The target is a helix-turn-helix type 11 domain-containing protein from Methanosarcinales.

Target sequence: MEFFGTKNPVLKALDFLIDNEAYDHSKSDIARGAGISRTTLYNVWNVIEGNGVVVATRDVGRARMYKLNKKNPIVKKFMELDDVISDHCAPRAENEMPITVVR

Starting binder: SSPRERFELLARLFLDPRLRERDPELYRRIVERLERAVAELLGDQGIPYVPESDPEARHLSLKYAIRRVRRRLDKGEISGERLAEVVARYLAQ

The two are predicted to dock like this:
């Protein structure tokens, strides 16, 4: 998120959804977790849902729950970019940074 | 619950600003445990050195390390057995 600045509500929502990819959330949960108002999220919701960034999972009372759609090619490419950005932004040792393969 | 579910539960608690605000001691213990777990899972490039005097940099470093672990798990670069070992060692009660 810091890489893109701190003001874009779509990017703020995506940052929250990536951080919380294991769970579903109401719109209210997404707005709160992303640090944006419910009105701001509402104004961009058609961009988020309309491009398939999230999928509806279930209804809990009056709230519909949503989860990051990791199967969407747009989301996949954004997560690949996020992976590169996250690695780039990590502080590095003064020596070489080895490639780690875990087995 | 599964080792992946336990990892994700602690990651969720770490990322919850309400927990950090209401129970900073528990937050610090979770940070320490997660840092050890992700360092083991990522190897020598685990958690970069961050001075203790910069708690926001420490938080961001761990946030991004967790993302790297998730990507390696999704790609199969960290086996489920390896994750289970690390979770049992650092993230079990």
């Amino acid at each position: 998120m810091e890489f893109f600045g701190t003001k874009n509500p779509v990017l703020k929502a995506l940052d929250f959804l990536i951080d919380n990819e294991a769970y579903d959330h109401s719109k209210s949960d997404i707005a709160r977790g992303a640090g944006i108002s419910r009105t701001t999220l509402y104004n961009v919701w058609n961009v988020i849902e309309g491009n398939g960034v999230v999928v509806a999972t279930r209804d809990v009372g009056r709230a519909r729950m949503y989860k990051l759609n990791k199967k969407n090619p747009i989301v996949k490419k954004f997560m690949e970019l996020d992976d590169v950005i996250s690695d780039h932004c990590a502080p590095r040792a003064e020596n070489e940074m080895p490639i780690t393969v875990v087995r | 619950s599964s080792p992946r579910e336990r990892f994700e539960l602690l990651a969720r608690l770490f990322l919850d600003p309400r927990l950090r605000e209401r129970d900073p001691e528990l937050y610090r213990r979770i940070v320490e445990r997660l840092e050890r777990a992700v360092a083991e899972l990522l190897g020598d490039q685990g958690i970069p050195y961050v001075p203790e005097s910069d708690p926001e940099a420490r938080h961001l470093s761990l946030k991004y390390a967790i993302r790297r672990v998730r990507r390696r798990l999704d790609k199969g670069e960290i086996s489920g057995e390896r994750l289970a070992e690390v979770v049992a060692r650092y993230l079990a009660q």

Every structure and binding change here is a computational prediction, not an observation.

Will R12V, D44M and Y64L let the binder engage the target more strongly?

Prediction: No, less strongly, and with no reliable pose. The binder's R12 rests against target Y23 and its Y64 against target S86, while D44 has no lasting contact. Smaller side chains may cover those patches less well, but no single mutation can be blamed.

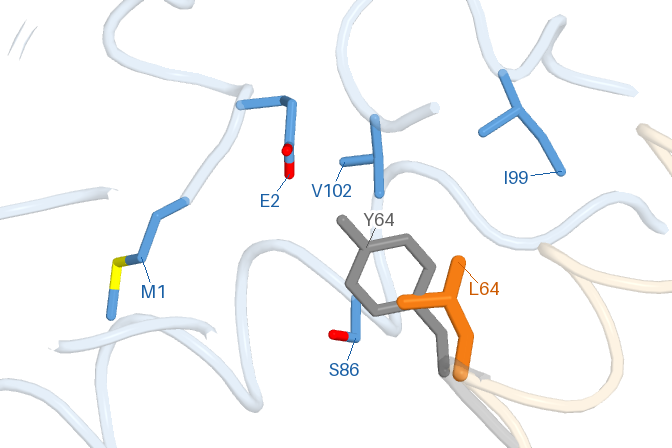
Y64L near target M1, E2 and S86, with the old side chain gray, the new one orange and target residues blue. Only one of the repeated predictions is pictured each time, with dashes for its possible hydrogen bonds; a bond that most other predictions lack is treated as absent in the text.

Does the E77R variant bind more tightly than the best design so far, still the starting binder?

Prediction: No, binding is weaker. Neither side chain at this loop position keeps contact with the target. The binder shifts, however, and its R70 loses a salt bridge to target E21, so the charge reversal seems to act indirectly.

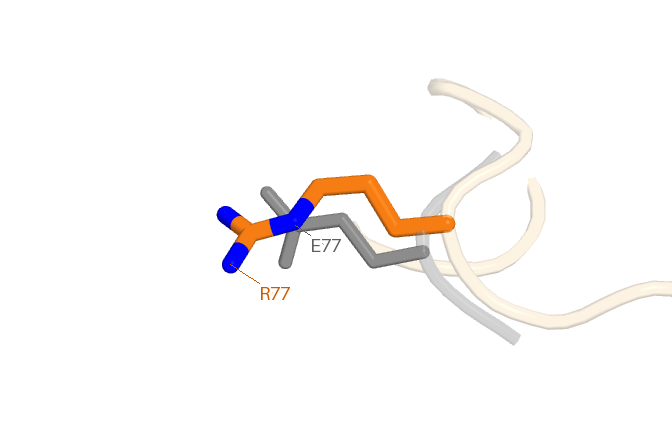
E77R, with no target residue near enough to draw.

How do R12M, L15D and Q45W alter the way the binder recognises the target?

Prediction: Recognition worsens greatly, and the pose is uncertain. Binder Q45 has no stable contact to lose, but R12M removes the arginine beside target Y23. L15D puts an acid where leucine lay against target D19, which could cause repulsion.

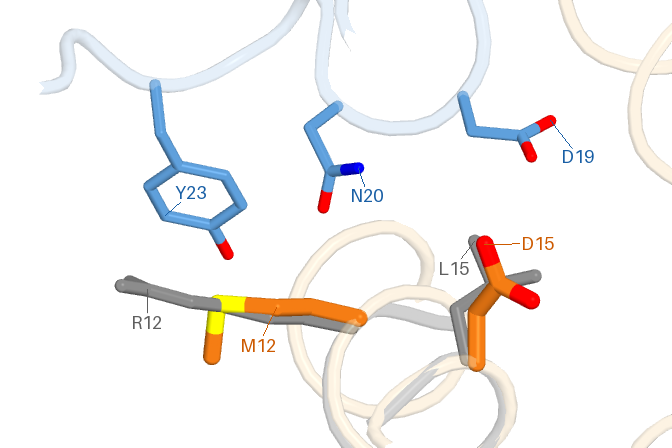
L15D and R12M, laid onto the earlier pose, beside target D19, N20 and Y23.

Would you expect E56R, R68A and D74E to loosen the binder's hold?

Prediction: Yes, it loosens. Binder position 56 stays out of contact, position 68 only grazes the target either way, and E74 keeps the salt bridge to target K70. As the binder moves, its Y64 meets target C89 and its R72 pairs with target D87, but its R70 loses the bridge to target E21. The cause is not isolated.

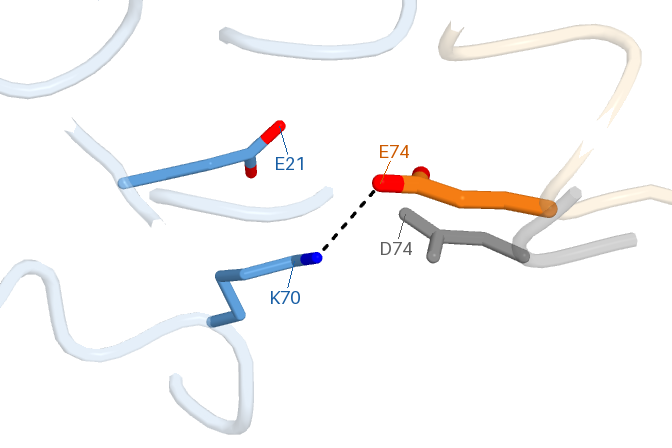
D74E beside target E21 and K70.

Will G43A let the binder engage the target more strongly?

Prediction: No, about as strongly. The pose shifts, but neither glycine nor alanine at this spot in the binder's third helix holds on to the target. The extra methyl group seems tolerated, and it is not kept.

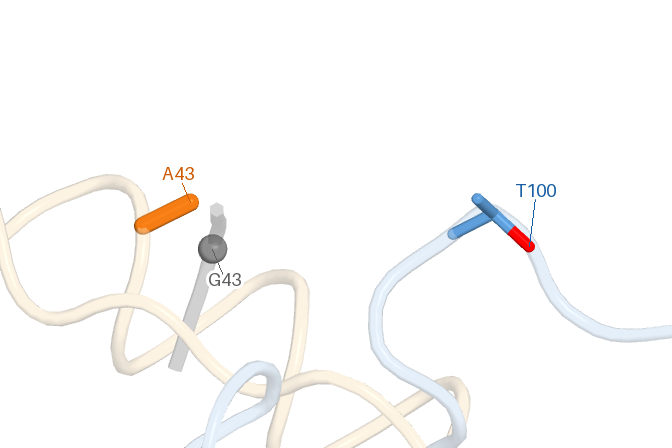
G43A near target T100.

With E8M, L42Q and R82M, does the binder bind more tightly?

Prediction: No, binding is weaker. E8, in the binder's first helix, lies against target A22 and makes a backbone hydrogen bond with target Y23; methionine keeps neither contact. Binder Q42 only brushes target P91 and A93, and position 82 remains out of contact. The shifted binder gains packing on target R32, C89 and P91, but its D74 loses the bridge to target K70. The losses plausibly outweigh the gains.

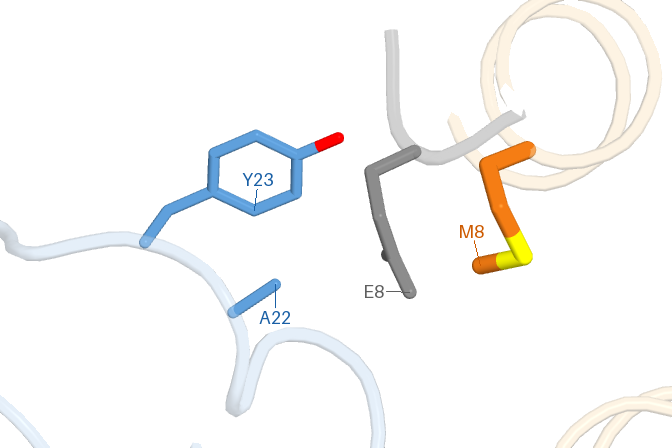
E8M beside target A22 and Y23.

How do L9A, Y49F and R71Q change recognition of the target?

Prediction: Recognition becomes much worse, with no dependable pose. Binder L9 only skims target Y23, and Y49 has no settled contact. R71, in the fourth helix, bridges to target E21 and leans on target D83. Losing its charge is the likeliest cause, though untested alone here.

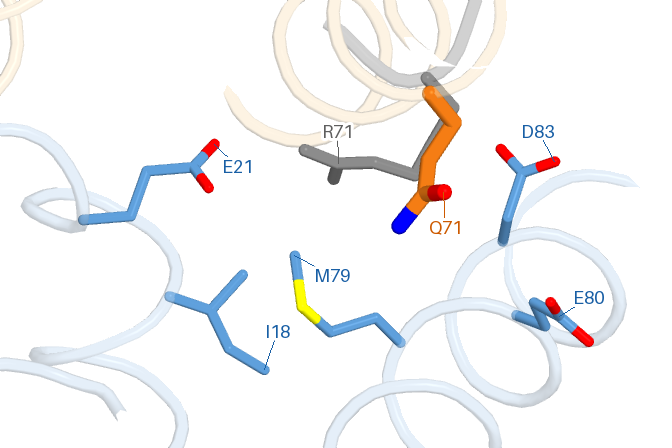
R71Q near target I18, E21 and D83.

Would you expect R70Y to loosen the hold?

Prediction: Yes, it loosens, and the binder's placement becomes doubtful. Binder R70 hydrogen-bonds to the backbone of target I18 and D19 and forms a salt bridge with target E21. Tyrosine is neutral and has just one side-chain donor, so it probably cannot reproduce that network.

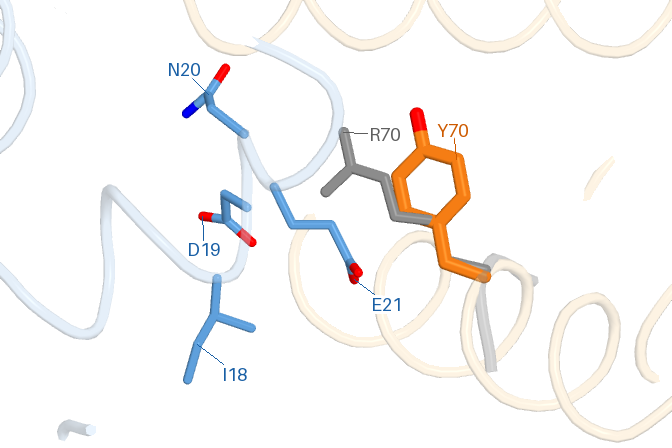
R70Y beside target I18, D19, N20 and E21.

Will E8D, R12I and K63Q strengthen engagement with the target?

Prediction: No, it is far weaker, and no clear pose emerges. Binder K63 forms salt bridges with target D15 and D19, which neutral glutamine cannot do. The other mutations shorten the binder side chains facing target A22 and Y23, so both contact helices may suffer.

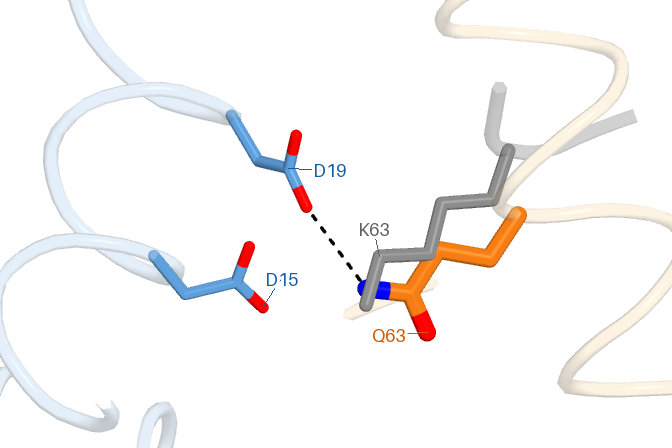
K63Q beside target D15 and D19.

Does the R71K variant bind more tightly than the best design so far?

Prediction: No, binding is much weaker, and the pose is unreliable. Lysine keeps the charge, so charge alone is apparently not enough at binder position 71. Arginine's longer reach and broad, flat tip may be needed to span target E21 and D83, which would also fit the glutamine result.

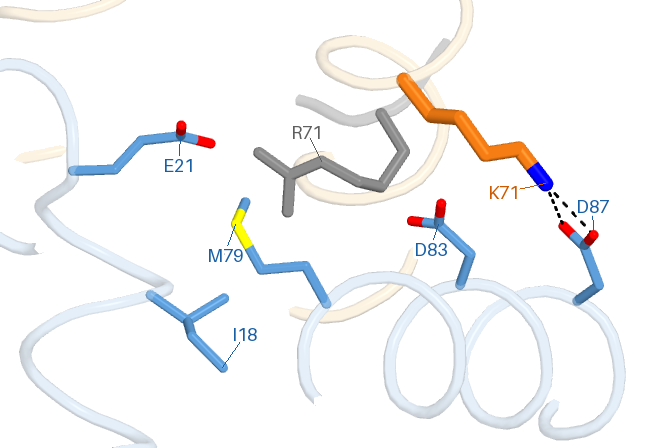
R71K near target I18, E21, D83 and D87.

What do R12N, L41M and R72W do to recognition?

Prediction: Recognition worsens sharply, leaving the pose in doubt. Of these binder residues, only R12 has a lasting contact, with target Y23. Asparagine may be too short to lie along that ring, though a bulky tryptophan in the fourth helix could also interfere.

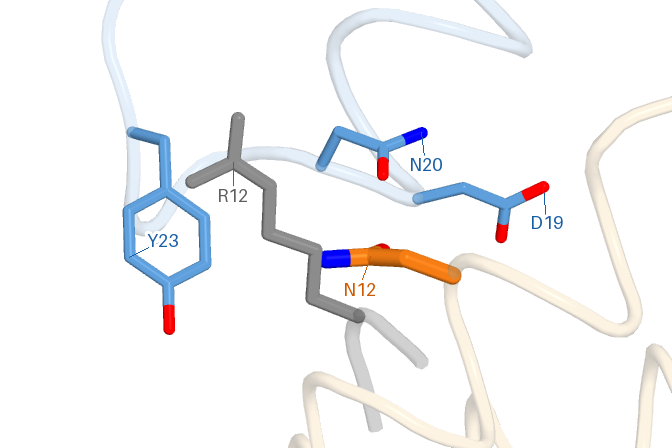
R12N near target D19, N20 and Y23.

Would you expect E8L, R12Q and R71I to weaken the binder's grip?

Prediction: Yes, it weakens, without a trustworthy pose. Binder positions 8 and 12 lose the side chains that meet target A22 and Y23, and isoleucine at 71 cannot pair with target E21. Every replacement of R12 has accompanied a loss, though always with other mutations.

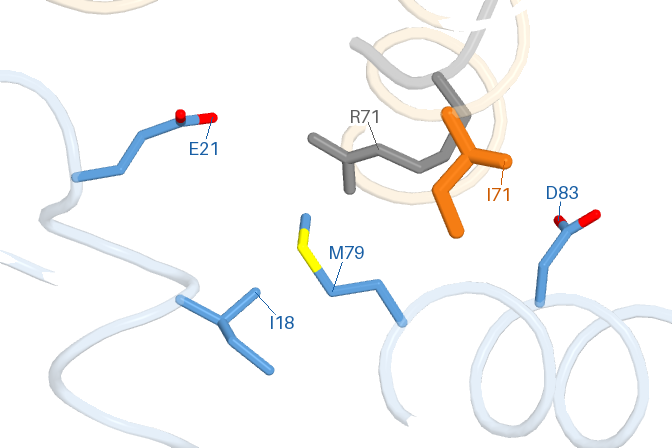
R71I near target I18, E21 and D83.

Will D74E alone let the binder engage the target more strongly?

Prediction: No, about as strongly, and it is not carried forward. Despite a shift in pose, either acid bridges to target K70 while sitting near the like charge of target E21. This suggests that the earlier loss with E56R and R68A involved those companions.

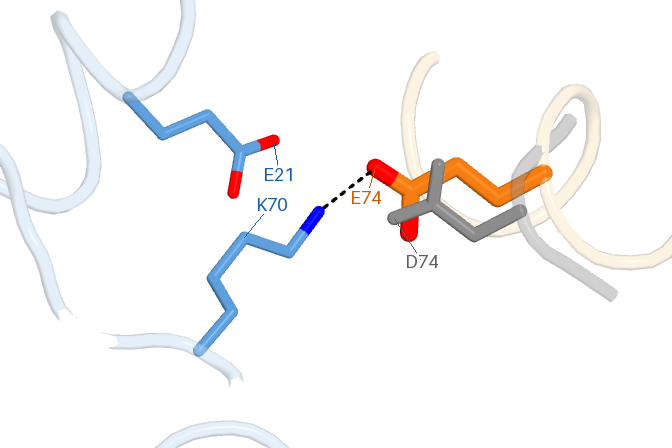
D74E alone, beside target E21 and K70.

Does the E52M variant bind more tightly?

Prediction: Yes, it binds more tightly, and becomes the best design so far. The glutamate in this binder loop has no stable contact, whereas methionine settles against target P91; a flexible nonpolar chain should suit a proline ring. The pose adjusts, bringing binder V50 against target R92 and binder R72 into a salt bridge with target D83.

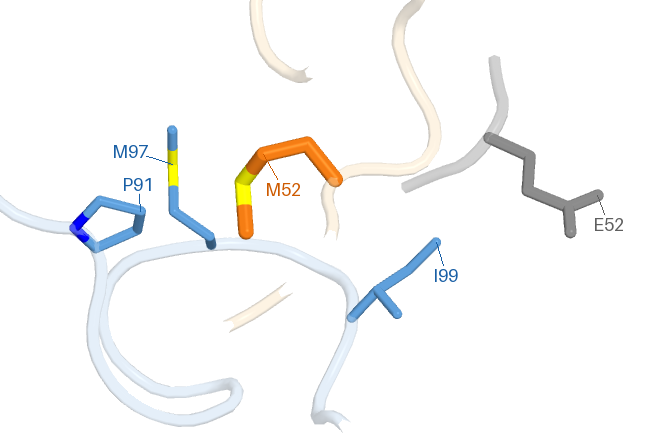
E52M near target P91, M97 and I99, with the old binder laid onto the new pose.

How do L15V, R68K and R70Y, added to the E52M design, alter recognition?

Prediction: Recognition worsens greatly, and the binder cannot be placed with confidence. Its L15 lies against target D19, and its R68 now rests on target S86 and D87; both get shorter. R70Y, already unfavorable alone, again removes the arginine that bonds to the target backbone and probably contributes.

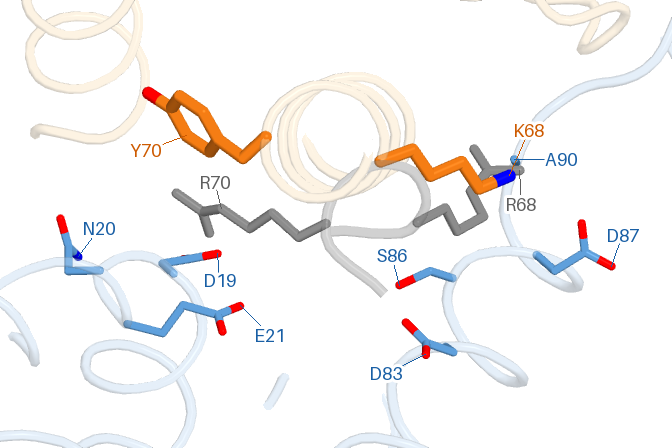
R68K and R70Y near target D19, E21, S86 and D87.

Would you expect L9A, L15F and G80E to loosen the E52M design's hold?

Prediction: No, they tighten it, and all are kept. Binder A9 makes a backbone hydrogen bond with target Y23, which leucine only skimmed, perhaps because the smaller residue allows a closer approach. L9A was therefore probably not the trouble when combined with Y49F and R71Q. Binder F15 covers target D19 with a broader side chain, while E80 stays out of contact. Elsewhere, binder S61 meets target P91 and binder R68 bridges to target D87. Binder Y64 gains packing on target C89 but loses a hydrogen bond to the backbone of target M1. No one mutation can claim the gain.

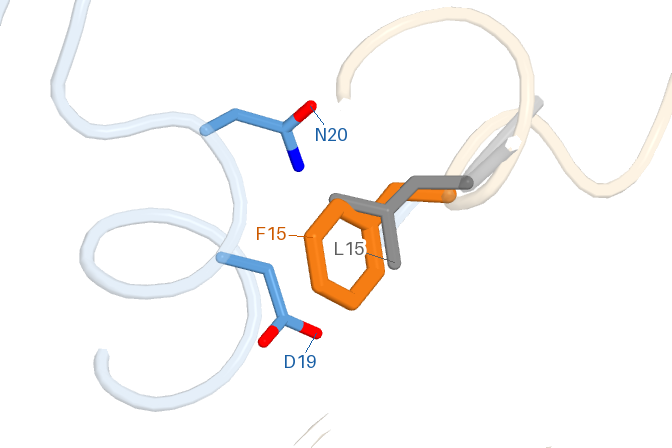
L15F beside target D19 and N20.

The best design overall carries L9A, L15F, E52M and G80E. It is predicted to bind far better than the start, with a confidently modelled interface.

Final binder: SSPRERFEALARLFFDPRLRERDPELYRRIVERLERAVAELLGDQGIPYVPMSDPEARHLSLKYAIRRVRRRLDKGEISEERLAEVVARYLAQ

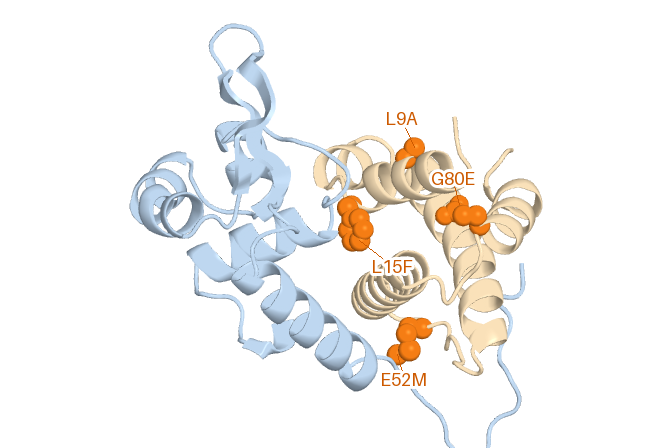
The final complex, with the target pale blue, the binder pale orange and the changed side chains as orange spheres.

What does this target want? The predictions favor a positively charged fourth helix against its acidic surface. Binder K63 and R67 pair with target D15 and D19, and R67 also with D82. Binder R68, R71 and R72 pair with target D87, E21 and D83, respectively. Arginine is preferred at binder position 71, and at 70, where the final design keeps the backbone hydrogen bonds but not the salt bridge. An acid at 74 complements target K70.

Around that core, the predictions favor methionine at binder position 52 against target P91. With less certainty, they favor binder Y64 against target S86 and C89, and a first helix with E8, a small residue at 9, R12 and a large nonpolar residue at 15, covering target D19, A22 and Y23. They argue against replacing the interface arginines, even with lysine, putting an acid opposite target D19, or assuming that a charge reversal outside the interface is harmless.